The target is a nuclear transport factor 2 family protein from Bacteroidota: MKNTILSLLLILPLLAAGQNTDDLYNTLRAQDSLLFDVGFNTCDVEIFERLVADDFEFYHDQSGITPDKASFIKGTREGLCKLDYQPIRQLDAGSLKVFPLKNNGVLYGALQTGSHRFYAKKGDEPLVLTSSALFDHLWMLEDGEWKLKRVISYAHVPAWK

The starting design is a 63-residue minibinder: SIKEKKEKLKKMRSKFDFDFFWSMIFAGSDGDDDKKKKEMRKMANEMIELMFEIQKELEEEEQ

Computed backbone of the complex, before any changes:
């Protein structure tokens, strides 16, 4: 009993500290959901217009560089969203990590990392896995809003090897 | 057969870079060579359709 109480006291500060640091994680997890669950998965290009920073760049390990926001928006509207099959992104459970970026104690951004899978959707049929990848997303805090500034998409693996 | 469809998919992949979805952003981004970009989308759609055919045949074998 005494050792259990002492162990709980030692764990309680760590658990409270973990709970207090989870606010940024939850915020950036919500940004990930806006980007993919709302934007990517429904081809809602207006979400990308709002979430993406004006000086955006996208680095892809197989397709090269999207050098600016206008190219990314056009490519989404005219490429991705013109496919006959609906694209679906699923974040790998437990893979998301968020690291604050501070200057003199002042938060200015966050690095968001993880792994995810991509599927094609055809009506009510079971989803077909097409690929998986790792990602690093740089989010910047601009006038109280989180903007996506850099995407690095890498270690792509096609589903059929 | 499933084996034949998998081999066809593998051959198509040797000619086409395989992150269909993010790669399609790059295919549509510049506006030049619209014909090449339409051909890339057509190839992507054909490969995805083949993946759905394989999945359906596998499901039928489980029943």
């Amino acid at each position: 009993m005494k050792n259990t109480i002492l162990s709980l006291l030692l764990i309680l500060p760590l658990l409270a500290a973990g709970q207090n640091t989870d606010d940024l994680y939850n915020t950036l997890r919500a940004q990930d959901s806006l980007l993919f669950d709302v934007g990517f998965n429904t081809c809602d290009v207006e979400i990308f217009e709002r979430l993406v920073a004006d000086d955006f760049e996208f680095y892809h390990d197989q397709s090269g560089i999207t050098p600016d926001k206008a190219s990314f928006i056009k490519g989404t509207r005219e490429g991705l969203c013109k496919l006959d099959y609906q694209p679906i992104r699923q974040l790998d459970a437990g893979s998301l990590k968020v690291f604050p970026l501070k200057n003199n104690g002042v938060l200015y951004g966050a690095l968001q990392t993880g792994s995810h899978r991509f599927y094609a959707k055809k009506g009510d049929e079971p989803l077909v896995l097409t690929s998986s990848a790792l990602f690093d997303h740089l989010w910047m805090l601009e006038d109280g809003e989180w903007k996506l500034k850099r995407v690095i998409s890498y270690a792509h693996v096609p589903a059929w090897k | 057969s499933i084996k034949e469809k998998k081999e066809k998919l593998k051959k198509m992949r040797s000619k086409f870079d395989f992150d269909f979805f993010w790669s399609m952003i790059f295919a549509g981004s510049d506006g030049d060579d619209d014909k090449k970009k339409k051909e890339m989308r057509k190839m992507a759609n054909e490969m995805i359709e083949l993946m759905f055919e394989i999945q359906k045949e596998l499901e039928e074998e489980e029943q």

The binder's second helix lies against a largely hydrophobic site lined by target Phe72, Leu80 and Phe118. Its third helix covers target Tyr85 and Val128, and its first reaches target Trp160. Every structure and binding outcome here comes from computation, with nothing measured. Each candidate is compared with the working design, the best so far, and only improvements are carried forward.

Q: What happens to binding when the binder carries A44L+Q55Y?

A: Predicted binding deteriorates sharply. In helix 3, Ala44 only grazes target Leu83, while Gln55 hydrogen-bonds to the backbone of target Pro126. The larger replacements may not fit, but the candidate cannot be placed reliably on the target, so the cause stays open.

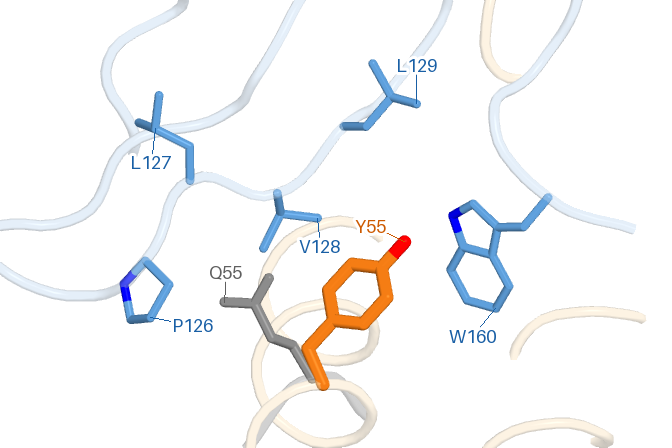
Q55Y near target Pro126, Val128 and Trp160, with the old side chain gray, the new one orange and target residues blue. Only one of the repeated predictions is pictured each time, with dashes for its possible hydrogen bonds; the text goes by what most predictions agree on, which may be fewer bonds.

Q: Would the W22G candidate outcompete the working design?

A: Yes, it is predicted to, and the mutation is kept. Trp22 in helix 2 sits among target aromatics including Phe40, Phe58, Phe72 and Phe118, whereas glycine merely brushes target His60 and Ser63. Losing that packing does not explain a gain. Perhaps the helix settles better without the bulky ring, as a new hydrogen bond from the binder's Ser23 backbone to target Ser63 suggests.

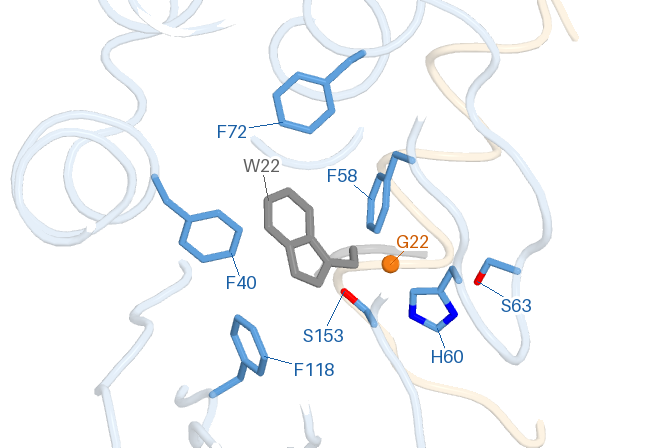
W22G with target Phe40, Phe58, His60, Ser63, Phe72 and Phe118.

Q: Is R13K+F20P likely to gain or lose affinity?

A: It is expected to lose affinity. Lys13 in helix 1 keeps arginine's contact with target Trp160 and adds a backbone hydrogen bond, but Pro20 in helix 2 gives up phenylalanine's contact with target Thr130. The binder shifts, and its Phe21 leaves target Leu80 and Leu83, which may be the greater cost.

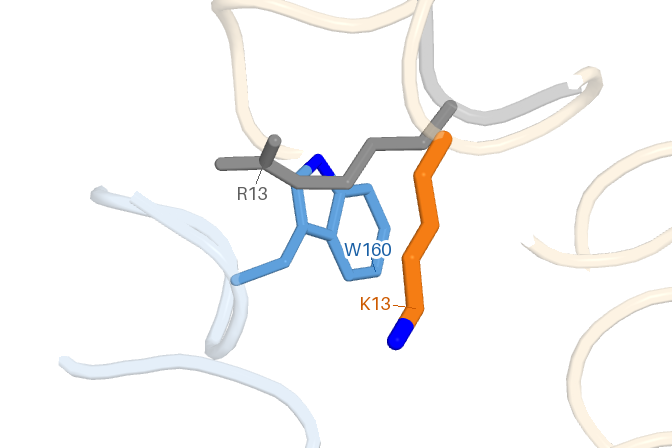
R13K beside target Trp160, with the old binder laid onto the new pose.

Q: How does binding respond to M51L+F52H?

A: It is predicted to weaken. In helix 3, Leu51 stays on target Trp160 while trading Val128 for Thr130 and Ala159. Binder Phe52 spreads across target Tyr85, Ala120 through Lys122, Glu125 and Val128, and histidine retains only the last two. A smaller, more polar ring probably covers this patch less well.

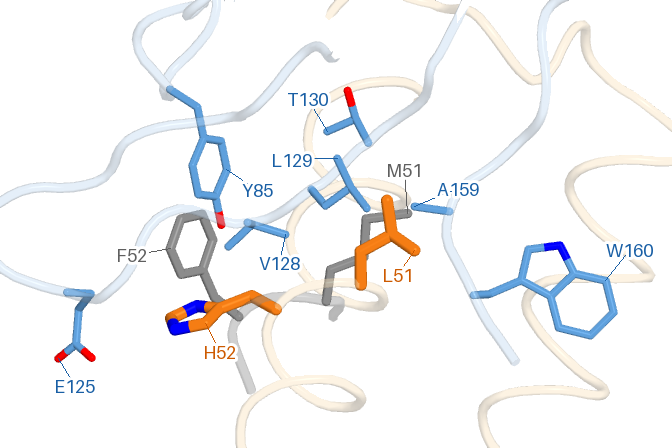
M51L+F52H with target Tyr85, Glu125, Val128, Thr130 and Trp160.

Q: Would F21W+E49Y beat the working design to the target?

A: No, it is predicted to lose by a wide margin. Phe21 in helix 2 nestles against target Leu80, Leu83 and Pro87, while tryptophan moves toward target Phe36 and Phe58 and hydrogen-bonds to His137. In helix 3, Tyr49 exchanges glutamate's links to target Tyr85 and Lys122 for a hydrogen bond to Asp84. Seating the larger ring at 21 may pull the interface out of register, though either mutation could be responsible.

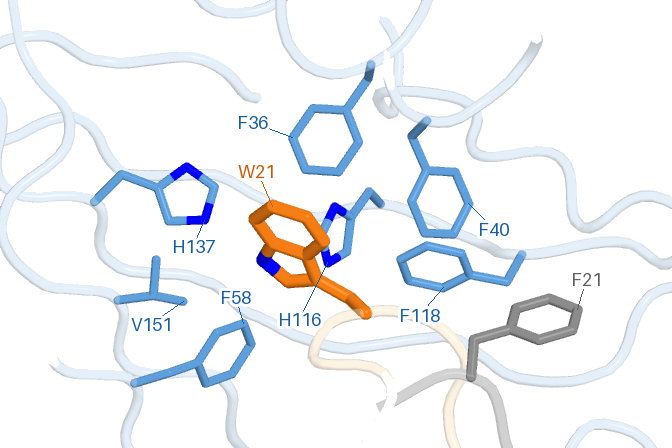
F21W among target Phe36, Phe58, Phe118 and His137, with the old binder laid onto the new pose.

Q: Should we expect R41Q to raise or lower affinity?

A: Neither; predicted affinity holds. Arg41 in helix 3 lies along target Lys82 and Leu83. Glutamine keeps the Leu83 contact and hydrogen-bonds to the backbone of target Glu78, apparently an even trade. The working design retains arginine.

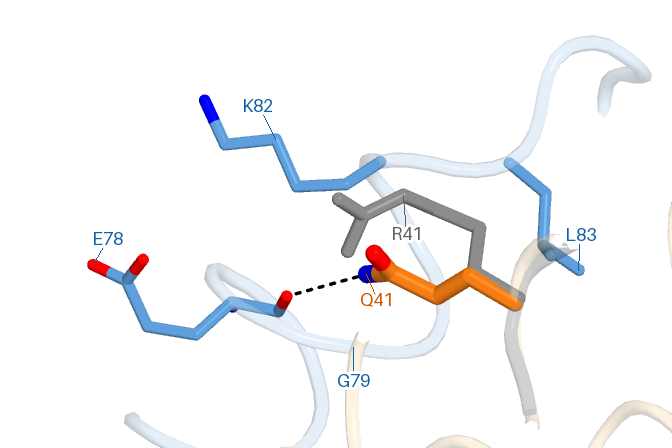
R41Q with target Glu78, Lys82 and Leu83.

Q: What does L9E+I25V do to binding?

A: Modelled binding deteriorates. Glu9 in helix 1 still meets target Trp160, but offers a charge where leucine offers a hydrophobic surface. In helix 2, Val25 keeps target Phe72, Gly75 and Leu80 but falls short of Phe58. Either change could weaken the packing.

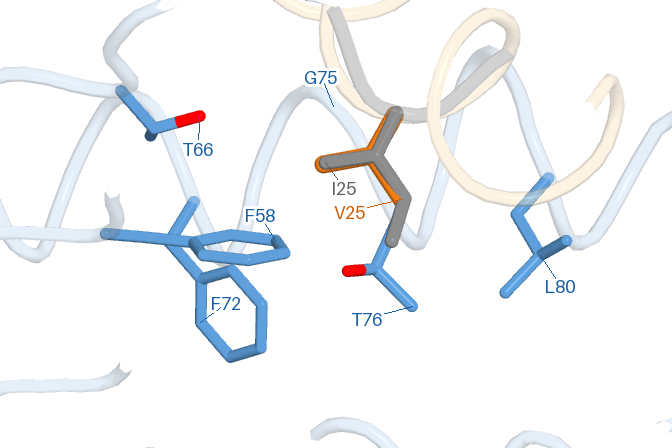
I25V with target Phe58, Phe72, Gly75 and Leu80.

Q: Would D17E+S23G outcompete the working design?

A: Probably not; they are predicted to be evenly matched. Either acid at loop position 17 only skims target Gln62. Position 23 in helix 2 bonds to target Ser63 through its backbone, which glycine can do as well.

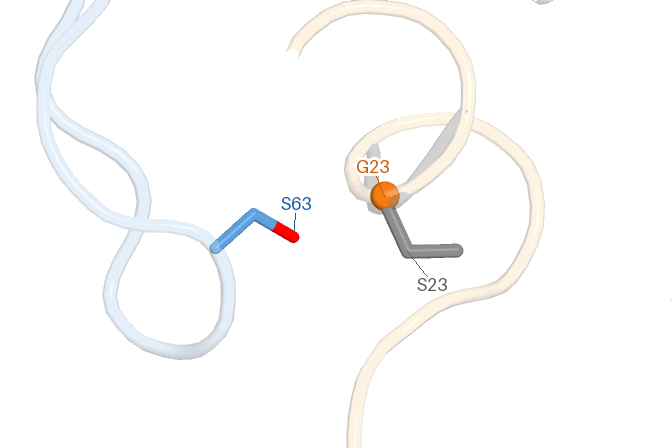
S23G beside target Ser63.

Q: Is affinity likely to rise or fall with E49V+F52M?

A: It is expected to fall. Binder Val49 touches target Lys122 but cannot reproduce glutamate's salt bridge to it or its hydrogen bond to target Tyr85. Binder Met52 also loses Tyr85, and the pose shifts. Together, the mutations seem to loosen the anchoring of helix 3.

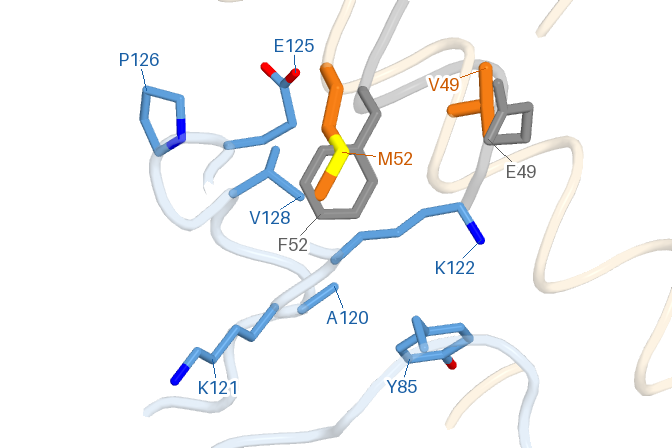
E49V+F52M with target Tyr85, Ala120, Lys122 and Val128.

Q: What happens to binding with E49D alone?

A: It stays level in the prediction. The shorter acid keeps the hydrogen bond to target Tyr85 and loses the salt bridge to target Lys122, which suggests that the bridge is dispensable.

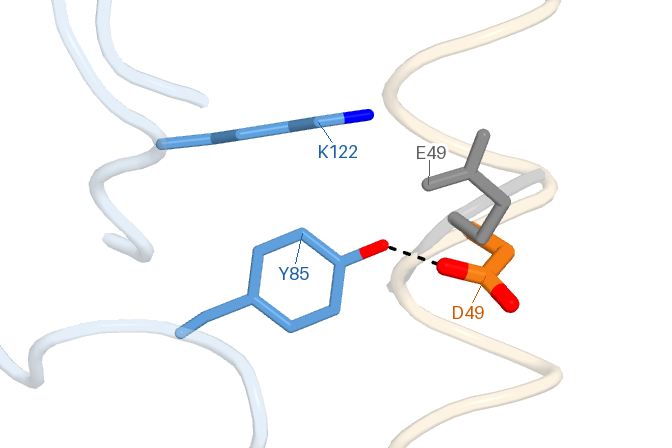
E49D with target Tyr85 and Lys122.

Q: Would F26K+K56R win a contest with the working design?

A: Yes, it is predicted to, and both mutations carry forward. Like phenylalanine, Lys26 in helix 2 rests on target Ser63, but it also donates a hydrogen bond to the backbone of target Ile65. In helix 3, Lys56 has no lasting partner, whereas arginine pairs with target Glu125, albeit near the like charge of target Lys122. Either new polar link could account for the gain.

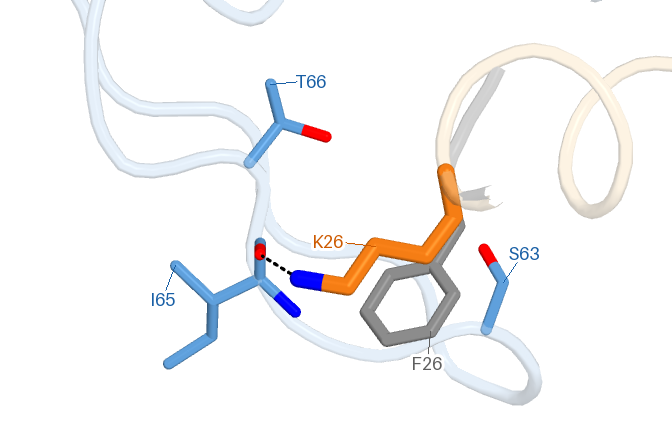
F26K with target Ser63, Ile65 and Thr66.

Q: Does S23A+S29A stand to gain or lose affinity?

A: It is expected to gain, and it becomes the working design. Binder Ser23 now scarcely meets target Ser63, and alanine restores the backbone hydrogen bond. Binder Ala29 sits on target Ser71 just as serine does. Alanine favors helices, so the pair may steady helix 2.

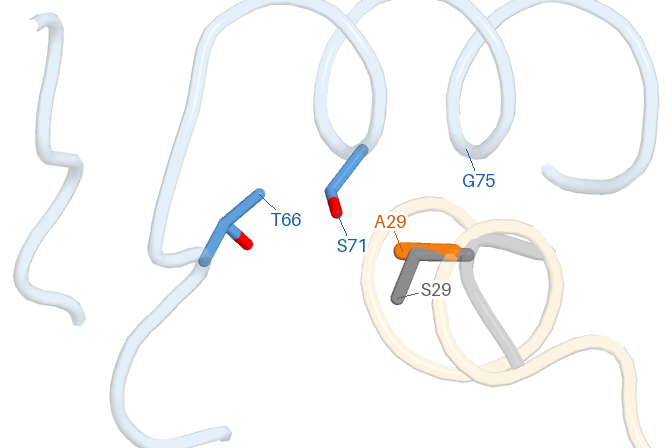
S29A with target Thr66, Ser71 and Gly75.

Q: How does binding change with D17G+I25Q?

A: Predicted binding improves, and both mutations are adopted. Binder Gln25 preserves isoleucine's packing against target Phe72, Gly75 and Leu80, while its amide hydrogen-bonds to target Thr76 and the Phe72 backbone. A polar group can suit a greasy site when it finds partners there. Binder Gly17 gives up aspartate's contacts with target Gln62 and Ser63 but may relax the loop, so the credit cannot be assigned.

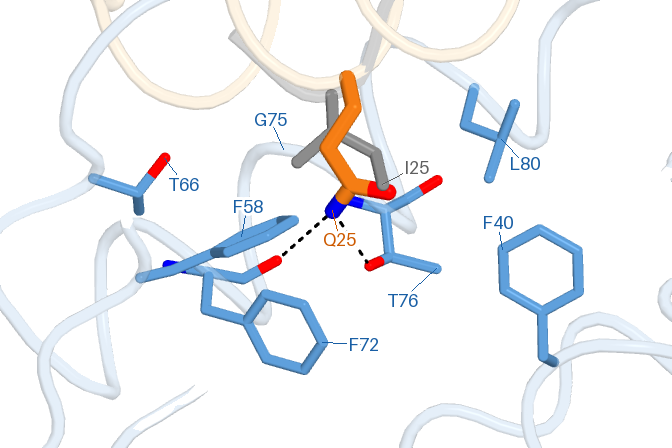
I25Q with target Phe72, Gly75, Thr76 and Leu80.

Q: Would K6F+F18V outcompete the working design?

A: Probably not; the two look even in the prediction. Phe6 in helix 1 reaches target Trp160, where lysine makes no stable contact. In the loop, Val18 keeps target His156, Val157 and Pro158 but drops Gln62. These changes may cancel, or may simply matter little.

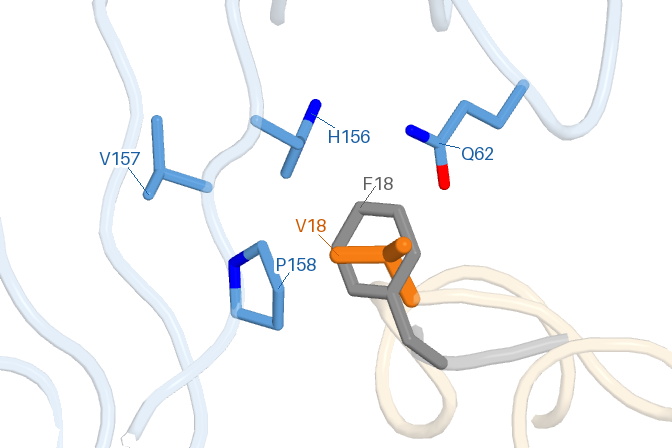
F18V with target Gln62, His156, Val157 and Pro158.

Q: Which way is affinity likely to move with F21L+F52Y?

A: It is predicted to drop. Binder Leu21 holds only target Leu80, abandoning Leu83, Pro87, Phe118 and their neighbors. Binder Tyr52 gains hydrogen bonds to the target backbone at Ala120, Lys122 and Pro126, while binder Gln55 loses its own to Pro126. The underfilled pocket at 21 is a plausible cause, although tyrosine is never tested alone.

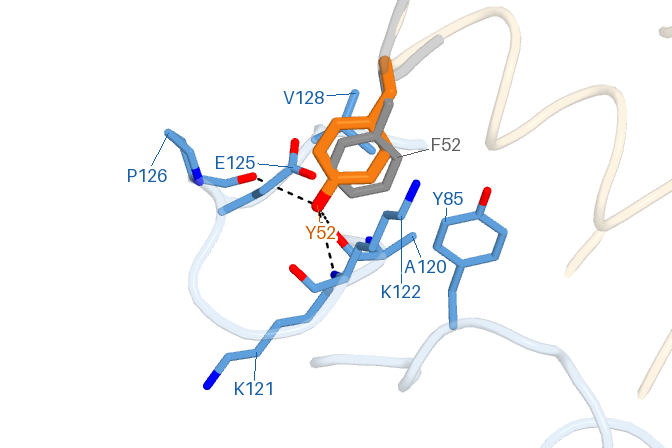
F52Y with target Tyr85, Ala120, Lys122, Pro126 and Val128.

Q: What happens to binding when the binder carries K37L?

A: Computed binding stays level. Lys37 in helix 3 forms a salt bridge with target Glu78, which leucine hardly reaches. Ion pairs that compete with water often contribute little, and this may be one.

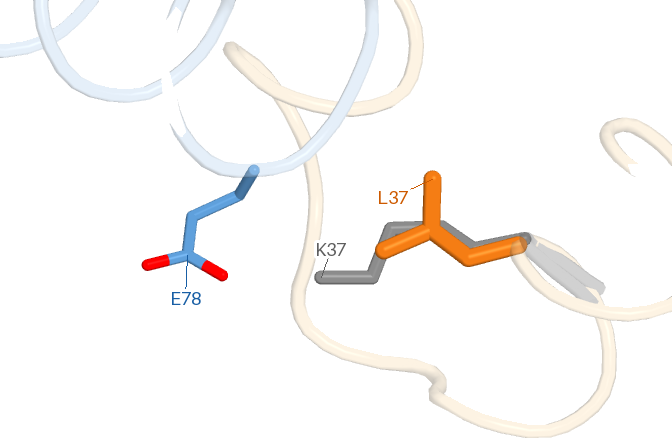
K37L beside target Glu78.

Q: Would M51P+F52I prevail over the working design?

A: No, it is predicted to lose heavily. Binder Pro51 keeps target Trp160 but loses Val128 and Thr130, and binder Ile52 retains only target Val128 from phenylalanine's broad patch. Proline probably also distorts helix 3, consistent with lost polar links along it to target Glu78, Asp84 and Lys122.

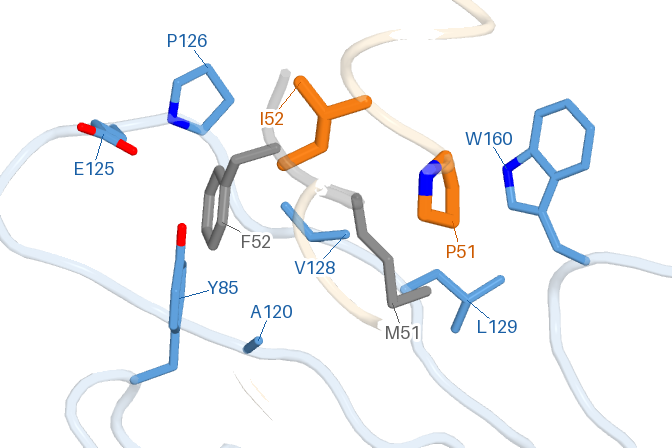
M51P+F52I with target Tyr85, Ala120, Val128 and Trp160.

The best design carries D17G+W22G+S23A+I25Q+F26K+S29A+K56R. It is predicted to bind far better than the start, with a confidently modelled interface.

Its sequence is: SIKEKKEKLKKMRSKFGFDFFGAMQKAGADGDDDKKKKEMRKMANEMIELMFEIQRELEEEEQ

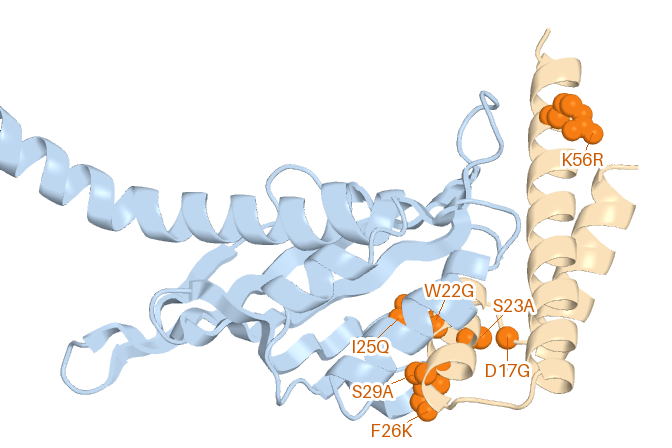
The final complex, with the target pale blue, the binder pale orange and side chains that differ from the start as orange spheres.

What, then, does this target want from a binder? The predictions favor phenylalanine at binder position 21, against target Leu80, Leu83, Pro87 and Phe118, and again at 52, between target Tyr85 and Val128. Every candidate replacing either fares worse, though always with a second mutation present. They also favor keeping hydrophobic binder residues such as Leu9 and Met51 around target Trp160.

Along helix 2, they prefer glycine to tryptophan at 22, the only gain traced to a single mutation. The paired gains point to alanine at 23 and 29, and to hydrogen-bonding side chains at 25 and 26: glutamine facing target Thr76 and lysine facing the backbone of target Ile65. In helix 3, either acid at 49 serves target Tyr85, and the charges at 37 and 41 appear optional.

The predictions argue against proline at 20 or 51, resizing the two phenylalanine anchors, and adding bulk at 44 and 55 together. Tryptophan at 21 or 22 makes extensive contacts and still belongs to the poorer design, so the fit of the whole helix appears to matter more than how much one side chain touches.